The target is a STAS/SEC14 domain-containing protein from Lysobacter, or possibly one domain of it.

Target sequence: MRSTVKVIPDTDIIELRYAGEIDFAARIAALDDLEHRYQRDGFRRVLVNYTSAWPAEEQPGMAARFLDKLTALQFPRGARIAFLNQPDAHMAASEPVAAGFGYRMRKFRERTEAIAWLLETGP

Starting nanobody, numbered sequentially along the chain: QVQLQESGGGLVQPGGSLRLSCAASGTGANLYLVGWYRQAPGKERELVASIVGENFIAYAESVEGRFTISRDNVKNTLYLQMNSLKPEDTAMYYCRDYVSRSWGQGTQVTVSS

This is the structural model for those sequences.
């Protein structure tokens, strides 16, 4: 199991935590788990935590499958997605998807700053 | 109210080429998050290629190296250049705008001798 999905205690933030070698297949599986567990609660505040993760070699065609999954999931407009310690290569596809669907993404190196930003309301 | 219209399909021999076009019109048509899908008889619709944002392009494994997706933002037109066509590429091809969830009507590609 290379990812877990849990709510951060005393908040409405969903934390998606990766561990180990992470490729598009692992990210698709994590999005499936997120959707399965929490669809009725919405995905308005998500912390994607890469602190213990690093990139793996990708198989052909997996970027396309990841984009298909990410666009089908469609986070709500105004949602906030914080990436903690994300490798730079992993951002390339997600940022334009967020811009197109009207939700926000930000990178952080400090957990407390990520949580504070996720808890902000309004613009 | 994004409207999409595919064209450029047809009958072609194996090894041949076709270029598909998808013209977008209507309020909000900007082709920022777009892709080509295909559906062969008896199969589910599958992703062929996507462009997201300015320059992120992804291909299905089965078409990588043979197909090229591109877009002309001035003409609001999405393209799929298909080279080295195989009988397995026979399908109805659709363009999609992800934001509006719009589909075109499709254009048939048939690869046979």

All structures and binding outcomes here are computational estimates, and none has been measured.

The first trial is p.Phe56Met, in the binder's CDR2, where phenylalanine rests against the target's Ala63, Leu67, Ala92 and Ala93. Is this replacement predicted to strengthen or weaken binding? To weaken it greatly. The variant finds no reliable binding pose, so the starting design remains the incumbent, the best so far. Methionine is hydrophobic too, but a flexible chain probably cannot cover this patch as a flat ring does.

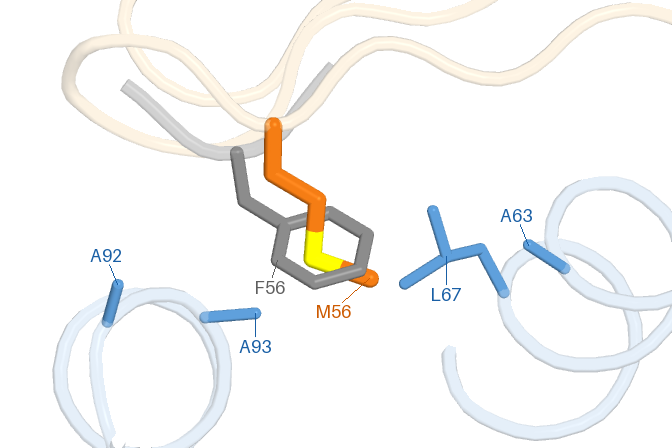
The p.Phe56Met replacement beside target Ala63, Leu67, Ala92 and Ala93, with the old side chain gray, the new one orange and the target's residues blue. Throughout, dashed lines are the polar contacts of just the one model drawn; the text counts only contacts that most of the models share.

In CDR1, Leu33 lies against the target's Pro96, Val97, Gly100 and Phe101. Might p.Leu33Phe make this a weaker binder? Yes, a much weaker one, by prediction. No dependable complex emerges, perhaps because the ring is too bulky for the space leucine fills against this helix.

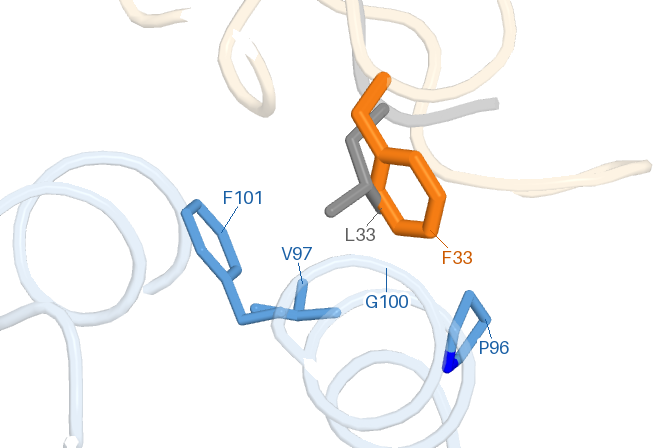
The p.Leu33Phe replacement with target Pro96, Val97, Gly100 and Phe101.

Val99, in CDR3, touches the target's Gly100 and Phe101. Would p.Val99Ile help or hurt the interaction? It is predicted to help, and the variant becomes the incumbent. Isoleucine keeps Gly100 but loses Phe101, while the binder's Arg101 comes near the like-charged Arg40 of the target. The extra carbon may improve the local fit, but these contacts do not explain the gain.

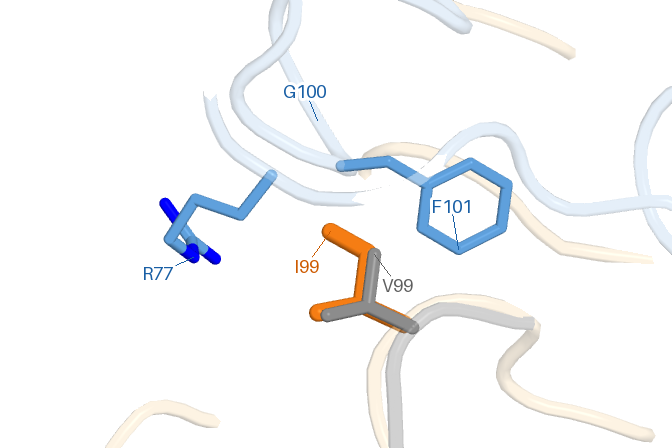
The p.Val99Ile replacement with target Arg77, Gly100 and Phe101.

With Ile99 carried forward, the binder's Leu33 contacts target Val97, Gly100 and Phe101. Is p.Leu33Ile expected to tighten or loosen binding? To loosen it sharply, leaving no trustworthy pose. Isoleucine matches leucine in size but branches closer to the backbone, which suggests that shape matters here as well as bulk.

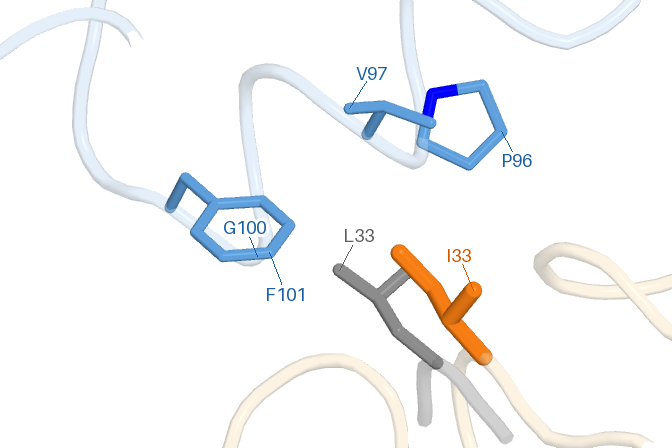
The p.Leu33Ile replacement with target Pro96, Val97, Gly100 and Phe101.

Ala58, in CDR2, sits against the target's Ala63 and Ala64. Does p.Ala58Thr give a weaker binder? Yes, far weaker in the prediction, and the variant cannot be placed with confidence. Where alanine meets alanine there is probably little spare room, and little to satisfy a hydroxyl group.

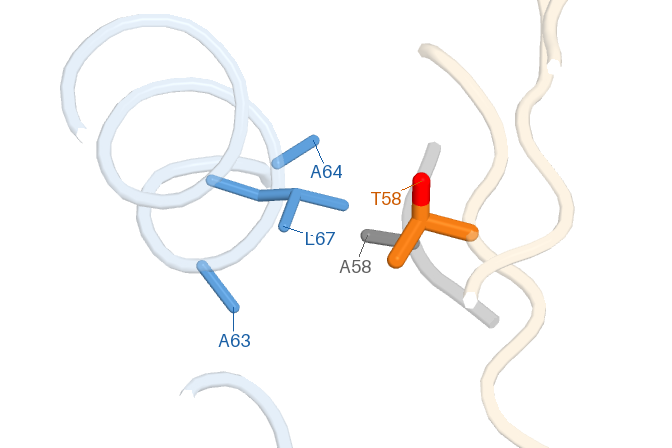
The p.Ala58Thr replacement with target Ala63, Ala64 and Leu67.

The CDR3 residue Tyr98 leans on the target's Thr71. Would p.Tyr98Thr help or hurt? It is predicted to hurt badly, with no convincing bound arrangement. Threonine retains a hydroxyl but gives up the ring, whose reach and broad surface are likely what this contact needs.

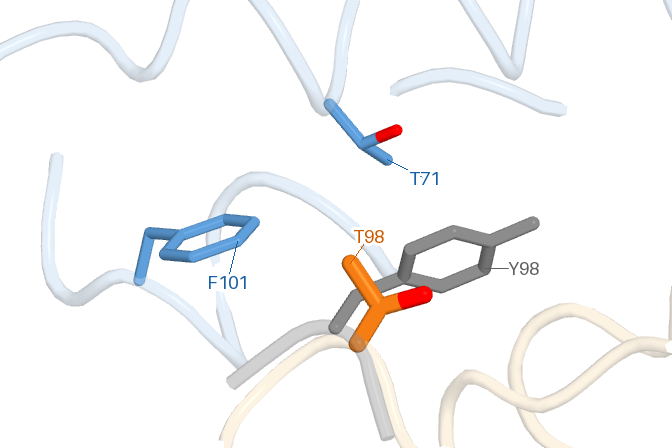
The p.Tyr98Thr replacement with target Thr71 and Phe101.

In the incumbent's CDR1, Tyr32 covers the target's Pro96, Ala99 and Gly100. Is p.Tyr32Leu predicted to strengthen or weaken binding? To weaken it. Leucine makes no lasting contact with the target, and the binder's neighboring Leu33 loses target Gly100. Proline and glycine offer a shallow surface that probably suits an aromatic face better than a shorter, branched chain.

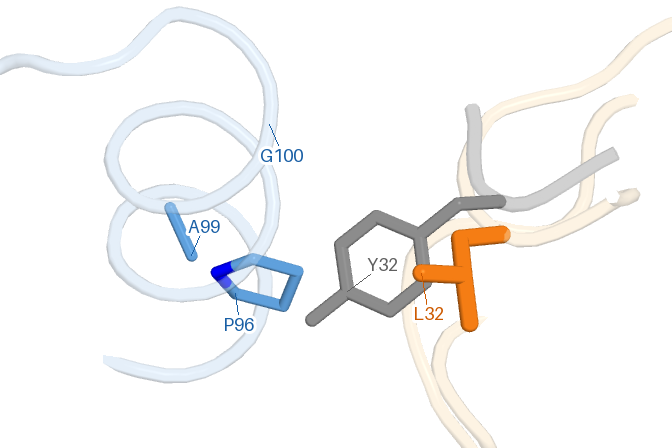
The p.Tyr32Leu replacement with target Pro96, Ala99 and Gly100.

Tyr59, in CDR2, only grazes the target's Gly61 and Ala64. Might p.Tyr59Leu make the binder weaker? Yes, it is computed to be weaker. Leucine grazes the same residues, but the binder's Leu33 loses target Gly100 and its Leu47 loses target Asp68. The effect therefore seems indirect, with tyrosine perhaps supporting the nanobody's binding face.

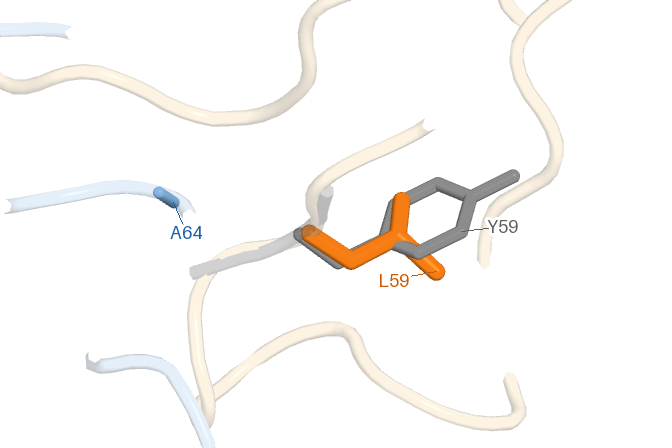
The p.Tyr59Leu replacement with target Ala64.

Gly53, also in CDR2, just brushes the target's Pro96. Would p.Gly53Trp help or hurt the interaction? The prediction is that it hurts severely, and no credible pose is found. A light contact need not mean free space: tryptophan may collide with the target's helix, or the loop may depend on glycine's backbone freedom.

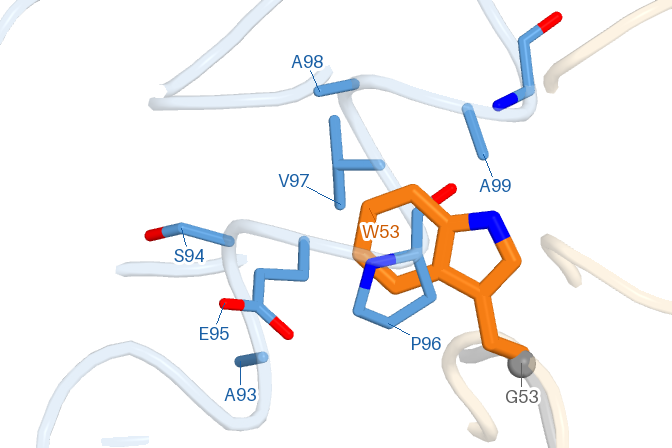
The p.Gly53Trp replacement laid onto the incumbent's pose, with target Ala93 through Gly100.

The p.Tyr59Arg trial puts a positive charge where the binder's tyrosine skims target Gly61 and Ala64. Is predicted binding stronger or weaker? Weaker. Arginine skims the same pair, while the binder's Phe56 loses target Leu67. A hydrophobic and a charged replacement have both disturbed contacts elsewhere, consistent with a supporting role for the tyrosine ring.

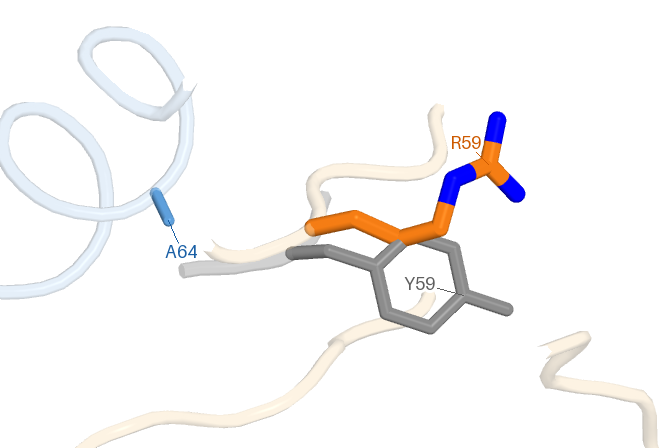
The p.Tyr59Arg replacement with target Ala64.

The binder's Leu33 still sits on target Val97, Gly100 and Phe101. Does p.Leu33His make for a weaker binder? Yes, a far weaker one is predicted, again without a reliable pose. Histidine brings a polar ring to a nonpolar patch. Taken with phenylalanine and isoleucine, it suggests that the site favors leucine's particular shape.

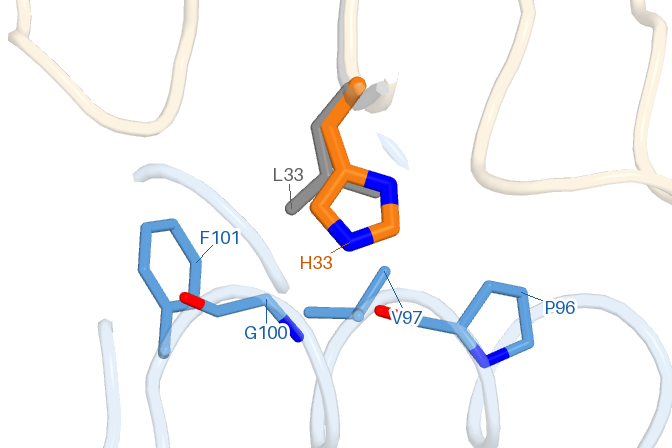
The p.Leu33His replacement laid onto the incumbent's pose, with target Pro96, Val97, Gly100 and Phe101.

In the incumbent, Phe56 contacts the target's Leu67, Ala92 and Ala93. Would p.Phe56Tyr help or hurt? It is expected to help, and Tyr56 joins Ile99 in the new incumbent. Tyrosine touches the same residues, preserving the ring that methionine lacked. Its hydroxyl shows no hydrogen bond to the target, so the contacts leave the improvement unexplained.

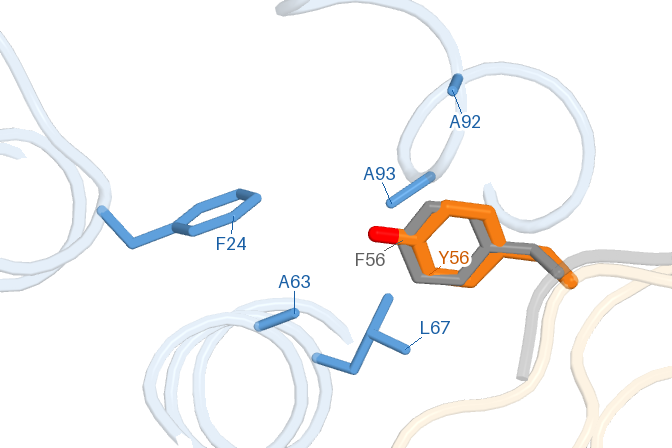
The p.Phe56Tyr replacement with target Phe24, Ala63, Leu67, Ala92 and Ala93.

The binder's Ala58 continues to face target Ala63 and Ala64. Is p.Ala58Val predicted to strengthen or weaken binding? To weaken it. Valine keeps both contacts and adds target Leu67, and the binder's Arg101 now presses against target Gln74. However, the binder's Val52, Tyr56 and Tyr98 lose target Val97, Leu67 and Phe101, respectively. The extra bulk probably shifts the interface, though valine is tolerated better than the similarly sized but polar threonine.

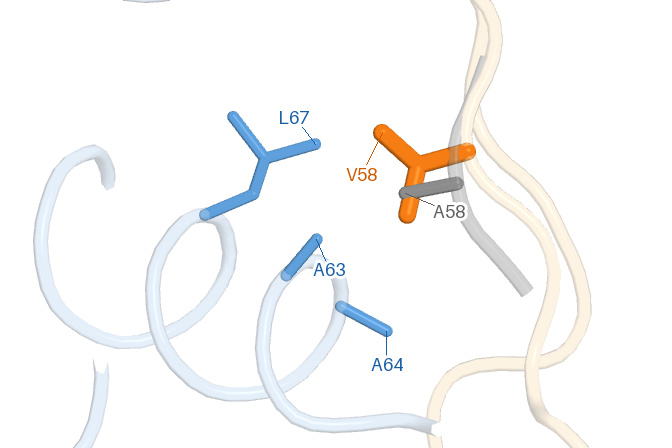
The p.Ala58Val replacement with target Ala63, Ala64 and Leu67.

Ser50, in CDR2, makes only glancing contact with the target's Leu67. Might p.Ser50Gly leave the binder weaker? Not weaker; it is predicted to be stronger, in fact, and Gly50 is carried into the incumbent. Glycine's own contact remains faint, but the binder's Leu47 gains target Leu67 and its Val52 gains target Ala93, while its Tyr56 lets go of Leu67. Removing a small polar side chain may let the hydrophobic neighbors settle closer.

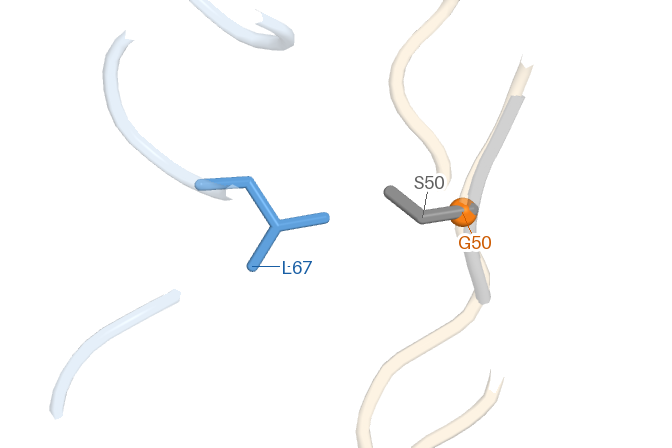
The p.Ser50Gly replacement with target Leu67.

In this incumbent, too, Ala58 meets the target's Ala63 and Ala64. Would p.Ala58Glu help or hurt the interaction? It is computed to hurt greatly, and no dependable pose remains. Glutamate likely forces both bulk and charge into a tight nonpolar contact, and the target's nearby Asp68 may repel it.

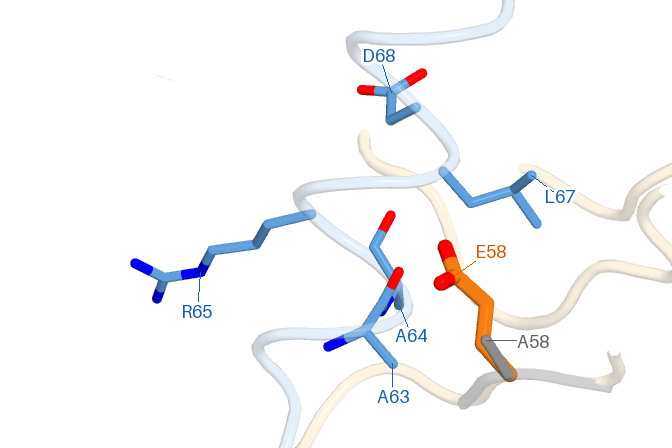
The p.Ala58Glu replacement laid onto the incumbent's pose, with target Ala63, Ala64, Arg65, Leu67 and Asp68.

The binder's Tyr56 now rests on target Ala92 and Ala93. With Gly50 present, is restoring the original residue through p.Tyr56Phe expected to strengthen or weaken binding? To weaken it. Phenylalanine keeps both alanines and adds target Phe24, but the binder's framework Tyr37 loses its packing against target Asp68. Tyrosine has now been preferred in two backgrounds, although the role of its hydroxyl remains unclear.

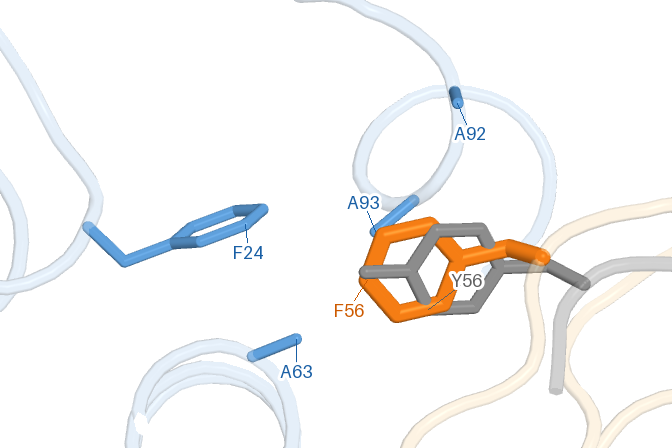
The p.Tyr56Phe replacement with target Phe24, Ala63, Ala92 and Ala93.

The incumbent's Tyr32 lies over the target's Pro96 and Gly100. Does p.Tyr32Asn produce a weaker binder? Yes, much weaker, according to the prediction. Like leucine, asparagine holds no steady contact with the target. Both probably lack the ring's reach, and asparagine also gives up its hydrophobic character.

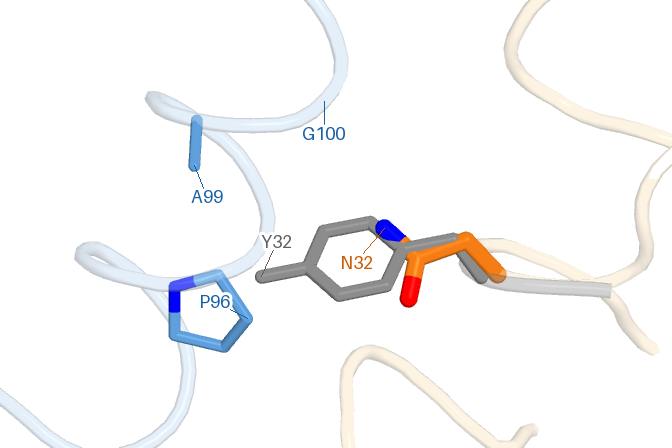
The p.Tyr32Asn replacement with target Pro96, Ala99 and Gly100.

The binder's Gly53 still lies at the fringe of target Pro96. Would p.Gly53Arg help or hurt? It is predicted to hurt a great deal, with no convincing complex. Arginine is much more flexible than tryptophan yet fares poorly too, pointing to limited room or a backbone that needs glycine. Small side chains were not tried here.

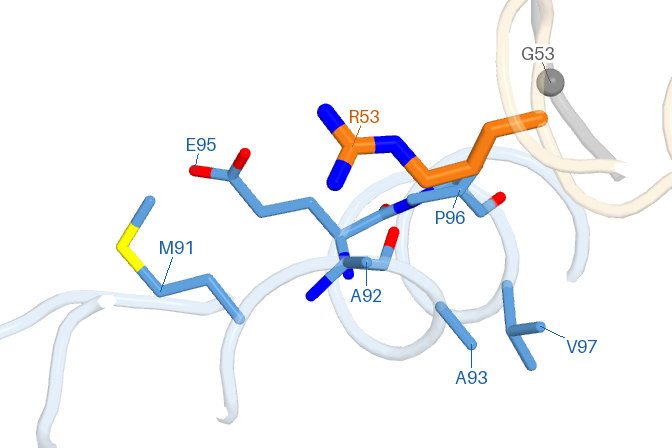
The p.Gly53Arg replacement laid onto the incumbent's pose, with target Met91, Ala92, Ala93, Glu95, Pro96 and Val97.

The best design overall combines p.Ser50Gly, p.Phe56Tyr and p.Val99Ile. It has a confidently modelled interface and is predicted to bind far better than the starting nanobody.

Final sequence: QVQLQESGGGLVQPGGSLRLSCAASGTGANLYLVGWYRQAPGKERELVAGIVGENYIAYAESVEGRFTISRDNVKNTLYLQMNSLKPEDTAMYYCRDYISRSWGQGTQVTVSS

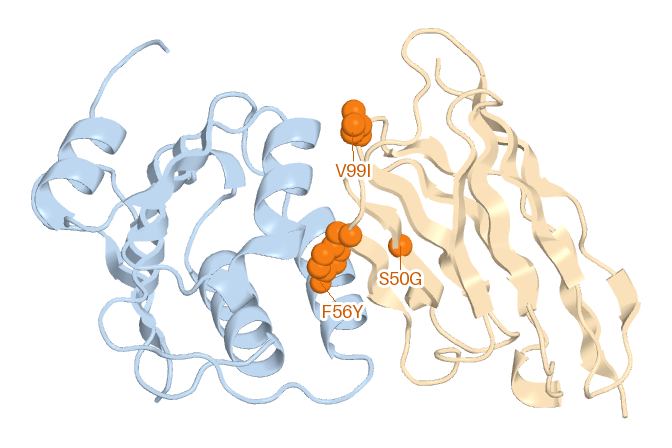
The whole final complex, with the target pale blue, the binder pale orange and the side chains that differ from the start as orange spheres.

The predictions favor a binder that fits closely against the target's largely nonpolar helical surface. Along the target stretch from Ala92 to Phe101, they favor aromatic rings at binder positions 32 and 56, with tyrosine the best tried at each, leucine at 33, and isoleucine over valine at 99. The binder's Tyr98 spans target Thr71 and Phe101 and appears to need its ring.

Around target Ala63, Ala64 and Leu67, small binder residues are preferred: alanine at 58 and glycine at 50, which seems to make room for the binder's Leu47 and Val52. The binder's Tyr37 and Arg101 form hydrogen bonds to target Asp68 and Gln74, and its Glu61 touches target Pro60, though none of these positions was varied.

The predictions argue against enlarging the binder's Ala58, especially with polar or charged groups, putting large side chains at Gly53, or reshaping Leu33. They also discourage trading away the rings at binder positions 32, 56, 59 and 98, even where, as at 59, the residue hardly meets the target.